Biochemist: The target is a RelE/ParE family toxin from a type II toxin-antitoxin system of Gammaproteobacteria.

Target: MNKRRIVFSPRASERLAQIATFLSEQGLSNAFIINYLQQFERWLNQVLIEFPDSGIPMPEFGAEIRKVCYKKYSFVYRVTASQIEILTVYRENLP

Starting antibody Fv: VH: EVQLVESGGGLVQPGGSLRLSCAASGFTFSKFDMTWVRQAPGKGLEWVSVIDFDGGTYYADSVKGRFTISRHNSKNTLFLQMNSLRAEDTAVYYCARVDVRDFMDVWGQGTTVTVSS VL: DIQMTQSPSSLSASVGDRVTITCRASQSINNYLNWYQQKPGKAPKLLIFAASSLHTGAPSRFSGSGSGTDFTLTISSLQPEDFATYYCQQSYDGYKYTFGQGTKLEIK

A model of the two together, with the target as the first chain:
Amino acid sequence: MNKRRIVFSPRASERLAQIATFLSEQGLSNAFIINYLQQFERWLNQVLIEFPDSGIPMPEFGAEIRKVCYKKYSFVYRVTASQIEILTVYRENLP
Amino acid sequence: EVQLVESGGGLVQPGGSLRLSCAASGFTFSKFDMTWVRQAPGKGLEWVSVIDFDGGTYYADSVKGRFTISRHNSKNTLFLQMNSLRAEDTAVYYCARVDVRDFMDVWGQGTTVTVSS
Amino acid sequence: DIQMTQSPSSLSASVGDRVTITCRASQSINNYLNWYQQKPGKAPKLLIFAASSLHTGAPSRFSGSGSGTDFTLTISSLQPEDFATYYCQQSYDGYKYTFGQGTKLEIK
Repeated sequence: MNKRRIVFSPRASERLAQIATFLSEQGLSNAFIINYLQQFERWLNQVLIEFPDSGIPMPEFGAEIRKVCYKKYSFVYRVTASQIEILTVYRENLP
Repeated sequence: EVQLVESGGGLVQPGGSLRLSCAASGFTFSKFDMTWVRQAPGKGLEWVSVIDFDGGTYYADSVKGRFTISRHNSKNTLFLQMNSLRAEDTAVYYCARVDVRDFMDVWGQGTTVTVSS
Repeated sequence: DIQMTQSPSSLSASVGDRVTITCRASQSINNYLNWYQQKPGKAPKLLIFAASSLHTGAPSRFSGSGSGTDFTLTISSLQPEDFATYYCQQSYDGYKYTFGQGTKLEIK
């Protein structure tokens, strides 16, 4: 079976780098931060590869745009024939 | 319907300041990144600055340190504070909405900034 | 910064012609490239995103292709209303968008 790949857009990758920088400024170790960010990717693979349409629709952005949440972060994504593209990442409870 | 309307353009001397505003309507402003793009007379488009939906700011090198982008989500308004203006900043300034797929799908009509002695 | 170079700077063509405009990035930008149309005195209008995806409301005679560094906008049968300037724009650098210098399309 030819499974889709999770791909992070440049904006999503930079948002993850910003999260890593913020956690480092809070004094968390590099090992903790790496594991923390890897949990996002593992979870997204476990959920979205099997269930690409499971996210909440985001109609203001378009019919194919959906959102899933993990550990208070939202992941906005779209599904194509070969990929699930993570478009951005943000924290749910920020203004 | 989705609209963006710029204001605050005008004539200013070199070294002066202006503040541009962009009023948004017809969409949930707080969910979108917003950007300023300028166009000097007879020239192409030049990206100026972007502010993401949670307040992160980014600037073109040509304006970094002189311009400050900001937003007031409860008032559906985007701002560009322009300080230490130079003749090369003379342009029509557009605000635009940035889709999460990183394209600019809604543009204002622009406001003209002229920096001249 | 990622520089975007368009070719040609201007061209003339007749109604019904197939027109091709190219855009080259100074480094690979995968498919993170958008095309805009701008008519005199008007704001730009999105035509194509992600190199080849037609934006809702853009005429189907417009198509985009390419990946990496070389991209093409094609108008399959030129119409009088397509007289405009066309810009490519990279979104690979999520912090610093850059535009090509533009291609002015004139109708013969």

Where is the site?

Structural biologist: It spans target helices bearing R11, R15 and F61, strands bearing L87 and Y90, and nearby loops. Numbering runs sequentially along each chain, and antibody residues are marked heavy or light. Every structure and outcome here is computed, not measured.

Biochemist: With heavy F53Y as the first round, would the complex be more or less stable?

Structural biologist: Less stable, by prediction. Heavy F53, in CDR-H2, rests against target Y90, and the variant has no reliable pose. An added hydroxyl may be costly to bury there, so the starting design remains the reference.

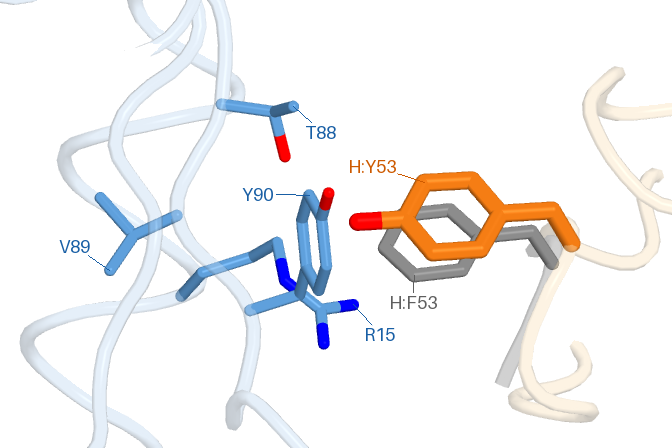
Heavy F53Y near target R15 and Y90, with the old side chain gray, the new one orange and target residues blue. The close-ups each come from a single predicted structure, whose polar contacts are dashed; the text goes by what most predictions agree on, which may be fewer bonds.

Biochemist: Are heavy R101F and light Y97N likely to strengthen binding?

Structural biologist: No, they probably weaken it greatly. Heavy R101, in CDR-H3, forms a salt bridge with target E64, hydrogen-bonds to the F61 backbone and lies against I65, R78 and L87. Light Y97 hydrogen-bonds to target R11. The variant cannot be placed confidently; phenylalanine lacks arginine's polar groups, and asparagine may be too short.

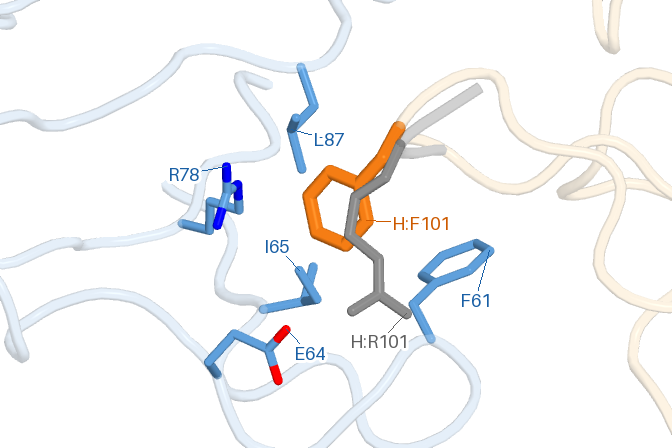
Heavy R101F, overlaid on the earlier pose, near target F61, E64 and I65.

Biochemist: Do heavy K31N and heavy V100A make it a weaker binder?

Structural biologist: Yes, far weaker in the prediction, with no dependable pose. Heavy K31, in CDR-H1, pairs with target E60, while heavy V100 nestles against target F61 and L87. Losing either the charge or the hydrophobic bulk could be responsible.

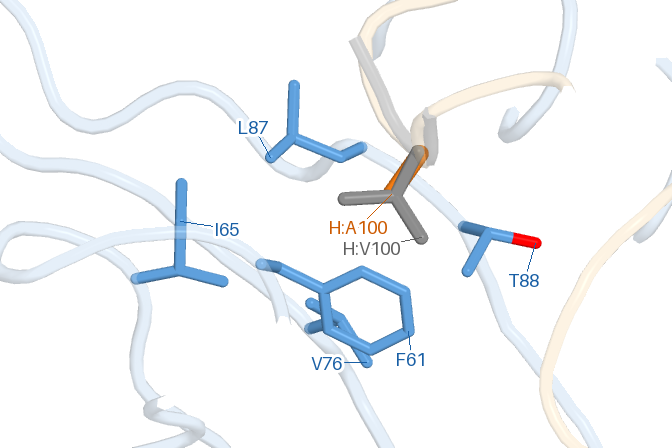
Heavy V100A, overlaid on the earlier pose, near target F61 and L87.

Biochemist: How would light A50P with light Y95W affect stability?

Structural biologist: The modelled complex is much less stable. Light A50, in CDR-L2, grazes target R78, and light Y95, in CDR-L3, leans on target E14. The new pose is uncertain. Proline might distort its loop, or tryptophan might crowd the interface.

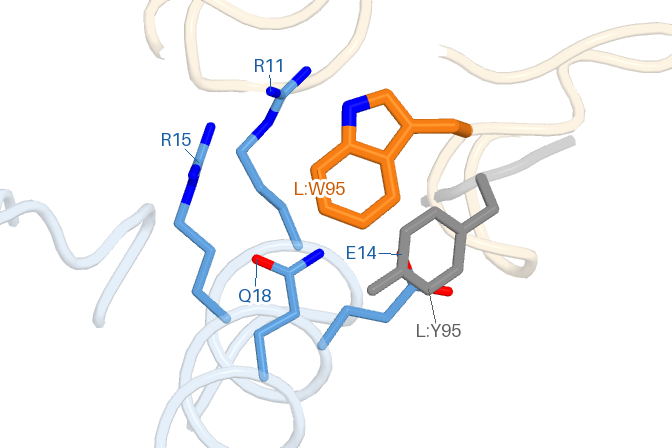
Light Y95W near target R11 and E14.

Biochemist: Is light Y32F likely to improve binding?

Structural biologist: No, a large loss is predicted. This CDR-L1 tyrosine covers target S9 and P10 and hydrogen-bonds to E85. Removing just its hydroxyl leaves no convincing pose, which suggests that bond matters.

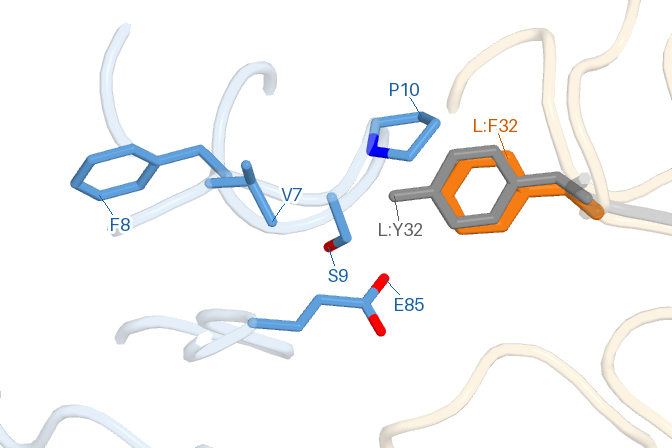
Light Y32F near target S9, P10 and E85.

Biochemist: Does light Y95H weaken binding?

Structural biologist: No, predicted binding is stronger, and this becomes the reference. Histidine keeps tyrosine's contact with target E14, and heavy V100 now also reaches target V76. The smaller ring may let the antibody settle more snugly.

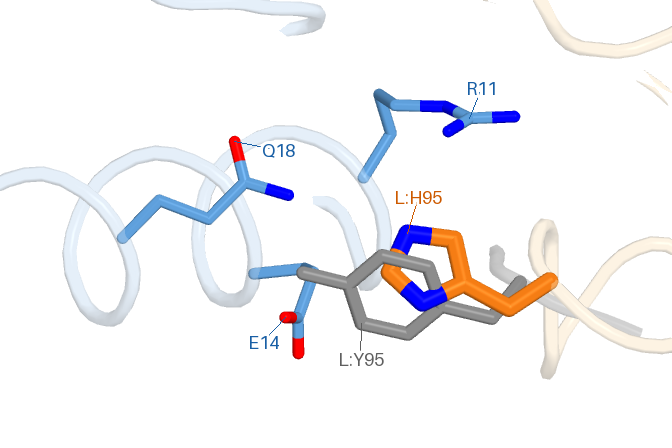
Light Y95H near target R11, E14 and Q18.

Biochemist: Would adding heavy F32L and heavy D99L make the complex more or less stable?

Structural biologist: Far less stable, as modelled. Heavy F32, in CDR-H1, sits against target F61, which heavy D99, in CDR-H3, only brushes. With both leucines, the placement is unreliable, perhaps through lost aromatic packing or a reshaped CDR-H3.

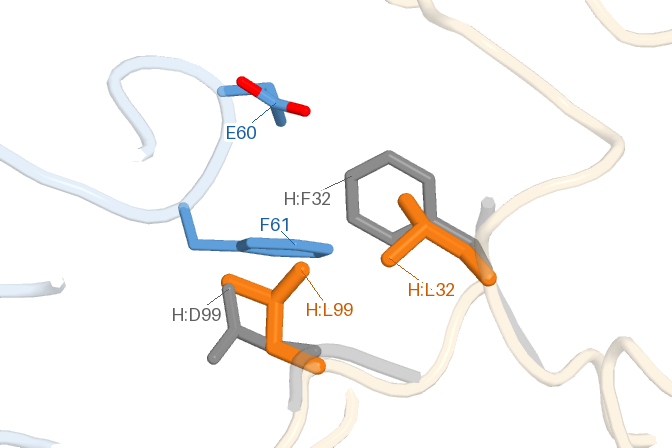
Heavy F32L and heavy D99L, overlaid on the earlier pose, near target E60 and F61.

Biochemist: Should heavy F32Y with heavy Y58V strengthen binding?

Structural biologist: No, they probably weaken it sharply, and no clear pose emerges. Tyrosine adds a hydroxyl to the ring that meets target F61, while valine cannot make the hydrogen bond from heavy Y58, in CDR-H2, to target Q18. Either could hurt.

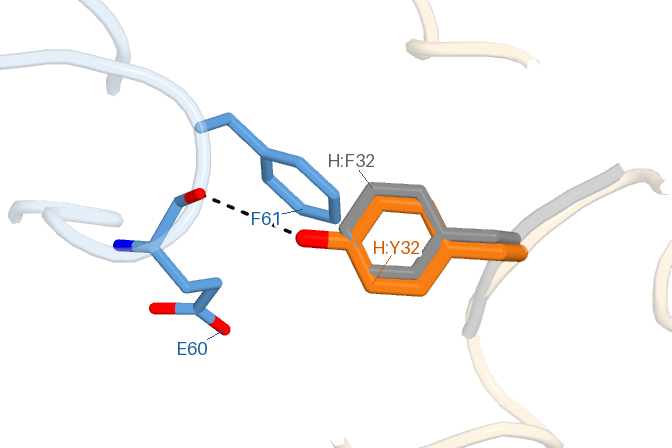
Heavy F32Y near target E60 and F61.

Biochemist: Do light H55Y and light H95R make it a weaker binder?

Structural biologist: No, a stronger one by prediction, and both enter the reference. Light position 55, in CDR-L2, makes no lasting target contact before or after. Light 95 trades contact with target E14 for contact with R11, despite their like charges. Heavy D102 loses its salt bridge to target R11, and heavy F53 its contact with target R15. These contacts don't explain the gain, and neither mutation can be credited alone.

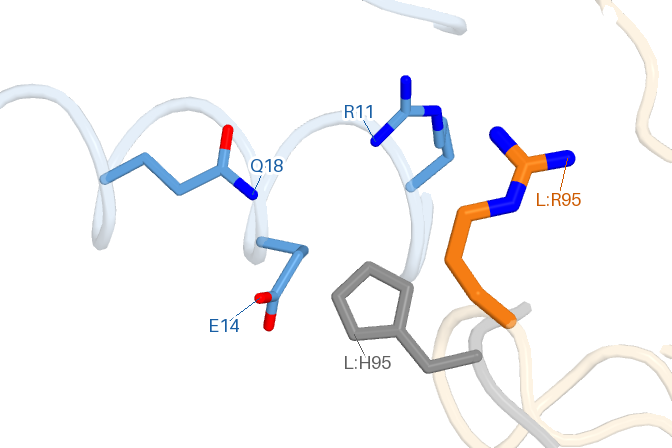
Light H95R near target R11, E14 and Q18.

Biochemist: What would heavy Y58F and light R95S do to stability?

Structural biologist: Lower it greatly, in the model. Phenylalanine lacks the hydroxyl that bonds to target Q18, and serine is probably too short to lie along target R11. The variant has no trustworthy pose.

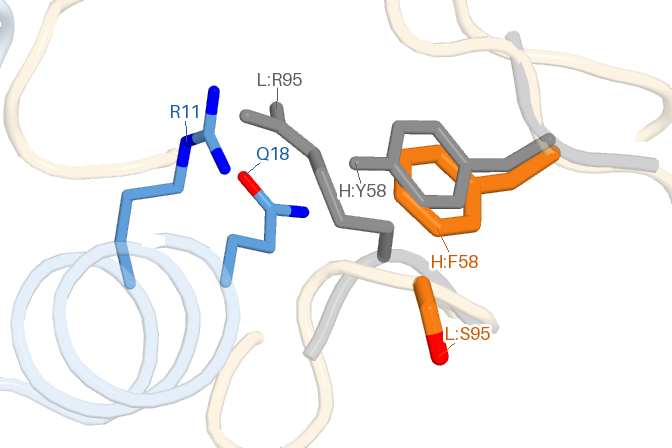
Heavy Y58F and light R95S, overlaid on the earlier pose, near target R11 and Q18.

Biochemist: Are heavy F53I and light Y92F likely to tighten binding?

Structural biologist: No, it is probably much weaker. Isoleucine loses the contact with target Y90, while light 92, in CDR-L3, stays against target P10. Light R95 leaves target R11 to pair with E14, and heavy D102 regains its bridge to R11, but heavy V100 loses target V76. The new charge pairs apparently don't make up for lost packing.

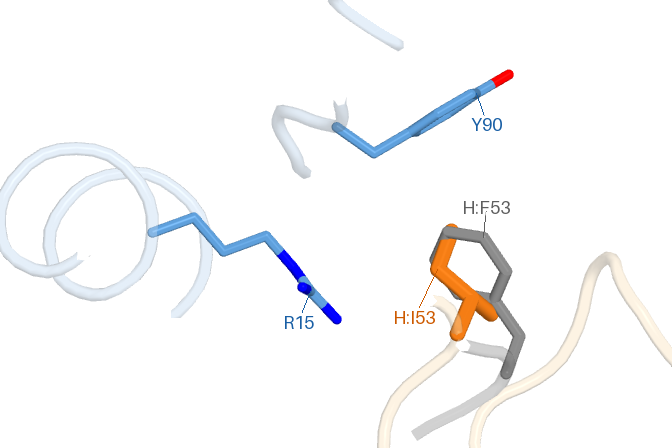
Heavy F53I near target R15 and Y90.

Biochemist: Do heavy F53L and heavy D102E weaken binding?

Structural biologist: Yes, greatly, by prediction. Leucine gives up target Y90 and only skims R15. In CDR-H3, the longer glutamate forms a salt bridge with target R11, which aspartate hardly reached, and light R95 again switches to target E14. Heavy K31 also loses packing against target E60. The missing ring is a plausible cause, though it isn't isolated.

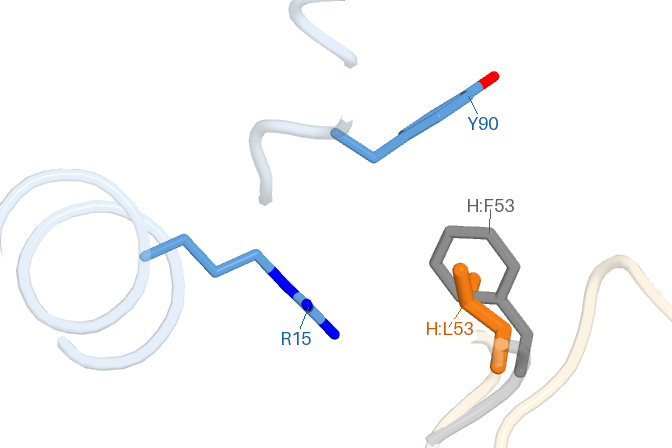
Heavy F53L near target R15 and Y90.

Biochemist: With heavy F32M and light Y32L, is the complex more or less stable?

Structural biologist: Much less stable, as computed, and its pose is unresolved. One ring lay against target E60 and F61; the other covered target S9 and P10 and bonded to E85. The replacements stay hydrophobic but offer neither flat faces nor a hydroxyl.

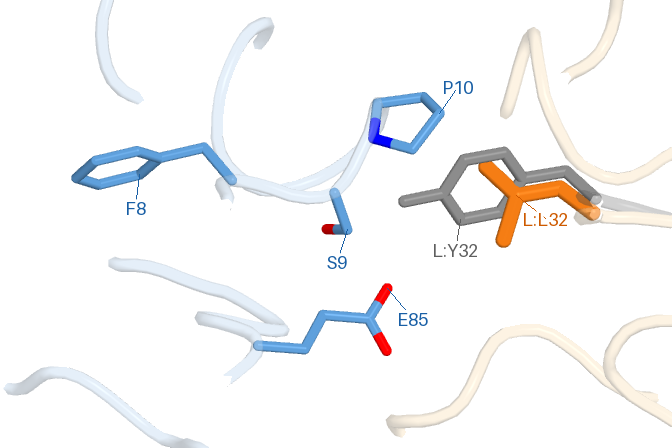
Light Y32L, overlaid on the earlier pose, near target S9, P10 and E85.

Biochemist: Is light R95Q likely to help binding?

Structural biologist: No, it probably does serious harm. Glutamine removes the like-charge clash with target R11, yet no credible pose remains. Arginine's long, flat-tipped side chain may pack there well enough to outweigh the repulsion.

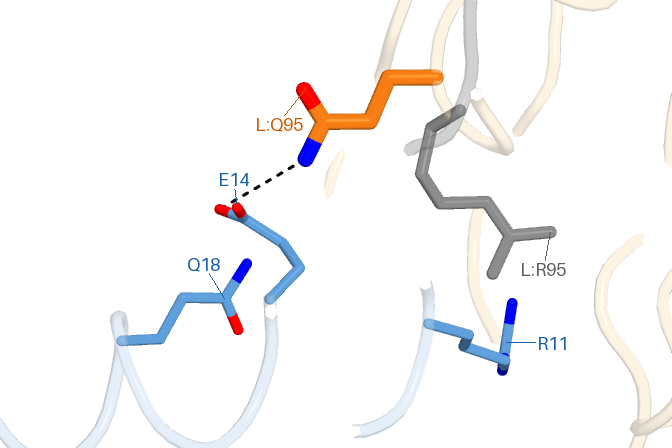
Light R95Q near target R11, E14 and Q18.

Biochemist: Do heavy D99W and light Y92S make it a weaker binder?

Structural biologist: Yes, far weaker as modelled. Tryptophan presses on target E60 and F61, where aspartate scarcely touched, but heavy K31 and F32 lose their packing on E60. Heavy V100 loses target V76, heavy R101 nears the like-charged target R78, and serine keeps little of the tyrosine's contact with target P10. The bulky ring may displace its neighbors.

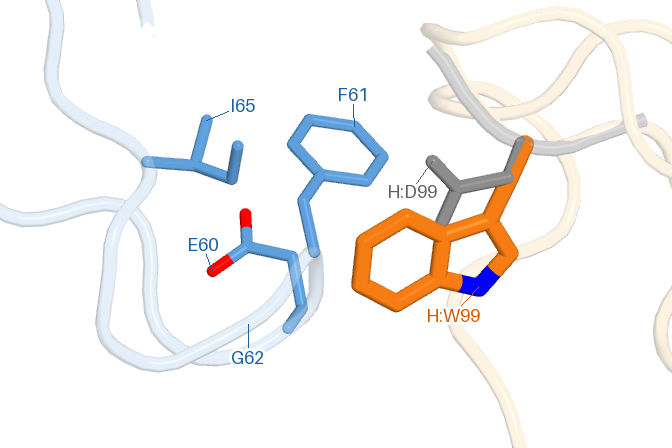
Heavy D99W near target E60 and F61.

Biochemist: Would heavy F53L with light S91D raise or lower stability?

Structural biologist: Lower it substantially, in the prediction, leaving the pose in doubt. Leucine again removes the ring facing target Y90. Aspartate puts a possibly unwelcome charge in CDR-L3, where serine lightly touched target P10.

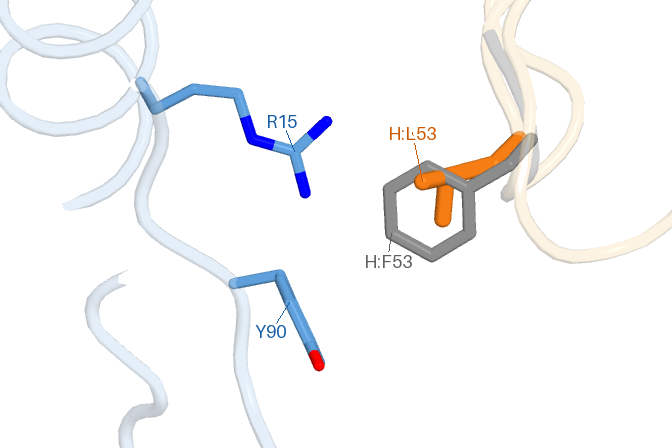
Heavy F53L, overlaid on the earlier pose, near target R15 and Y90.

Biochemist: Which design is best overall?

Structural biologist: The one carrying light H55Y and, by way of histidine, light Y95R. It is predicted to bind far better than the start, with moderate confidence in its interface.

Final design: VH: EVQLVESGGGLVQPGGSLRLSCAASGFTFSKFDMTWVRQAPGKGLEWVSVIDFDGGTYYADSVKGRFTISRHNSKNTLFLQMNSLRAEDTAVYYCARVDVRDFMDVWGQGTTVTVSS VL: DIQMTQSPSSLSASVGDRVTITCRASQSINNYLNWYQQKPGKAPKLLIFAASSLYTGAPSRFSGSGSGTDFTLTISSLQPEDFATYYCQQSYDGRKYTFGQGTKLEIK

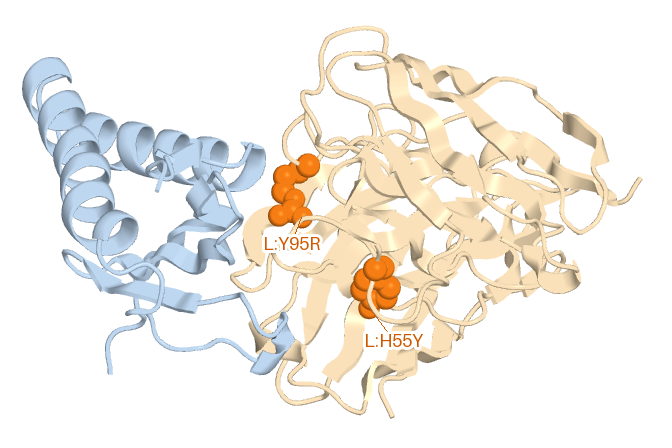
The final complex, with the target pale blue, the antibody pale orange and side chains that differ from the start as orange spheres.

Biochemist: So what does this target want from a binder?

Structural biologist: The predictions favor acidic heavy D33, D52 and D54 facing target R11 and R15, and basic heavy K31 and R101 facing target E60 and E64. Hydrophobic heavy V100 fits against target F61, V76 and L87. Rings suit heavy F32 against target F61, heavy F53 against target Y90 and light Y92 against target P10, while light Y32 and heavy Y58 offer hydroxyls to target E85 and Q18.

The clearest evidence comes from single mutations: the models prefer tyrosine at light 32, phenylalanine at heavy 53, and histidine over tyrosine or arginine over glutamine at light 95. Paired mutations argue more tentatively against bulk at heavy 99 and against trading aromatic packing for extra salt bridges.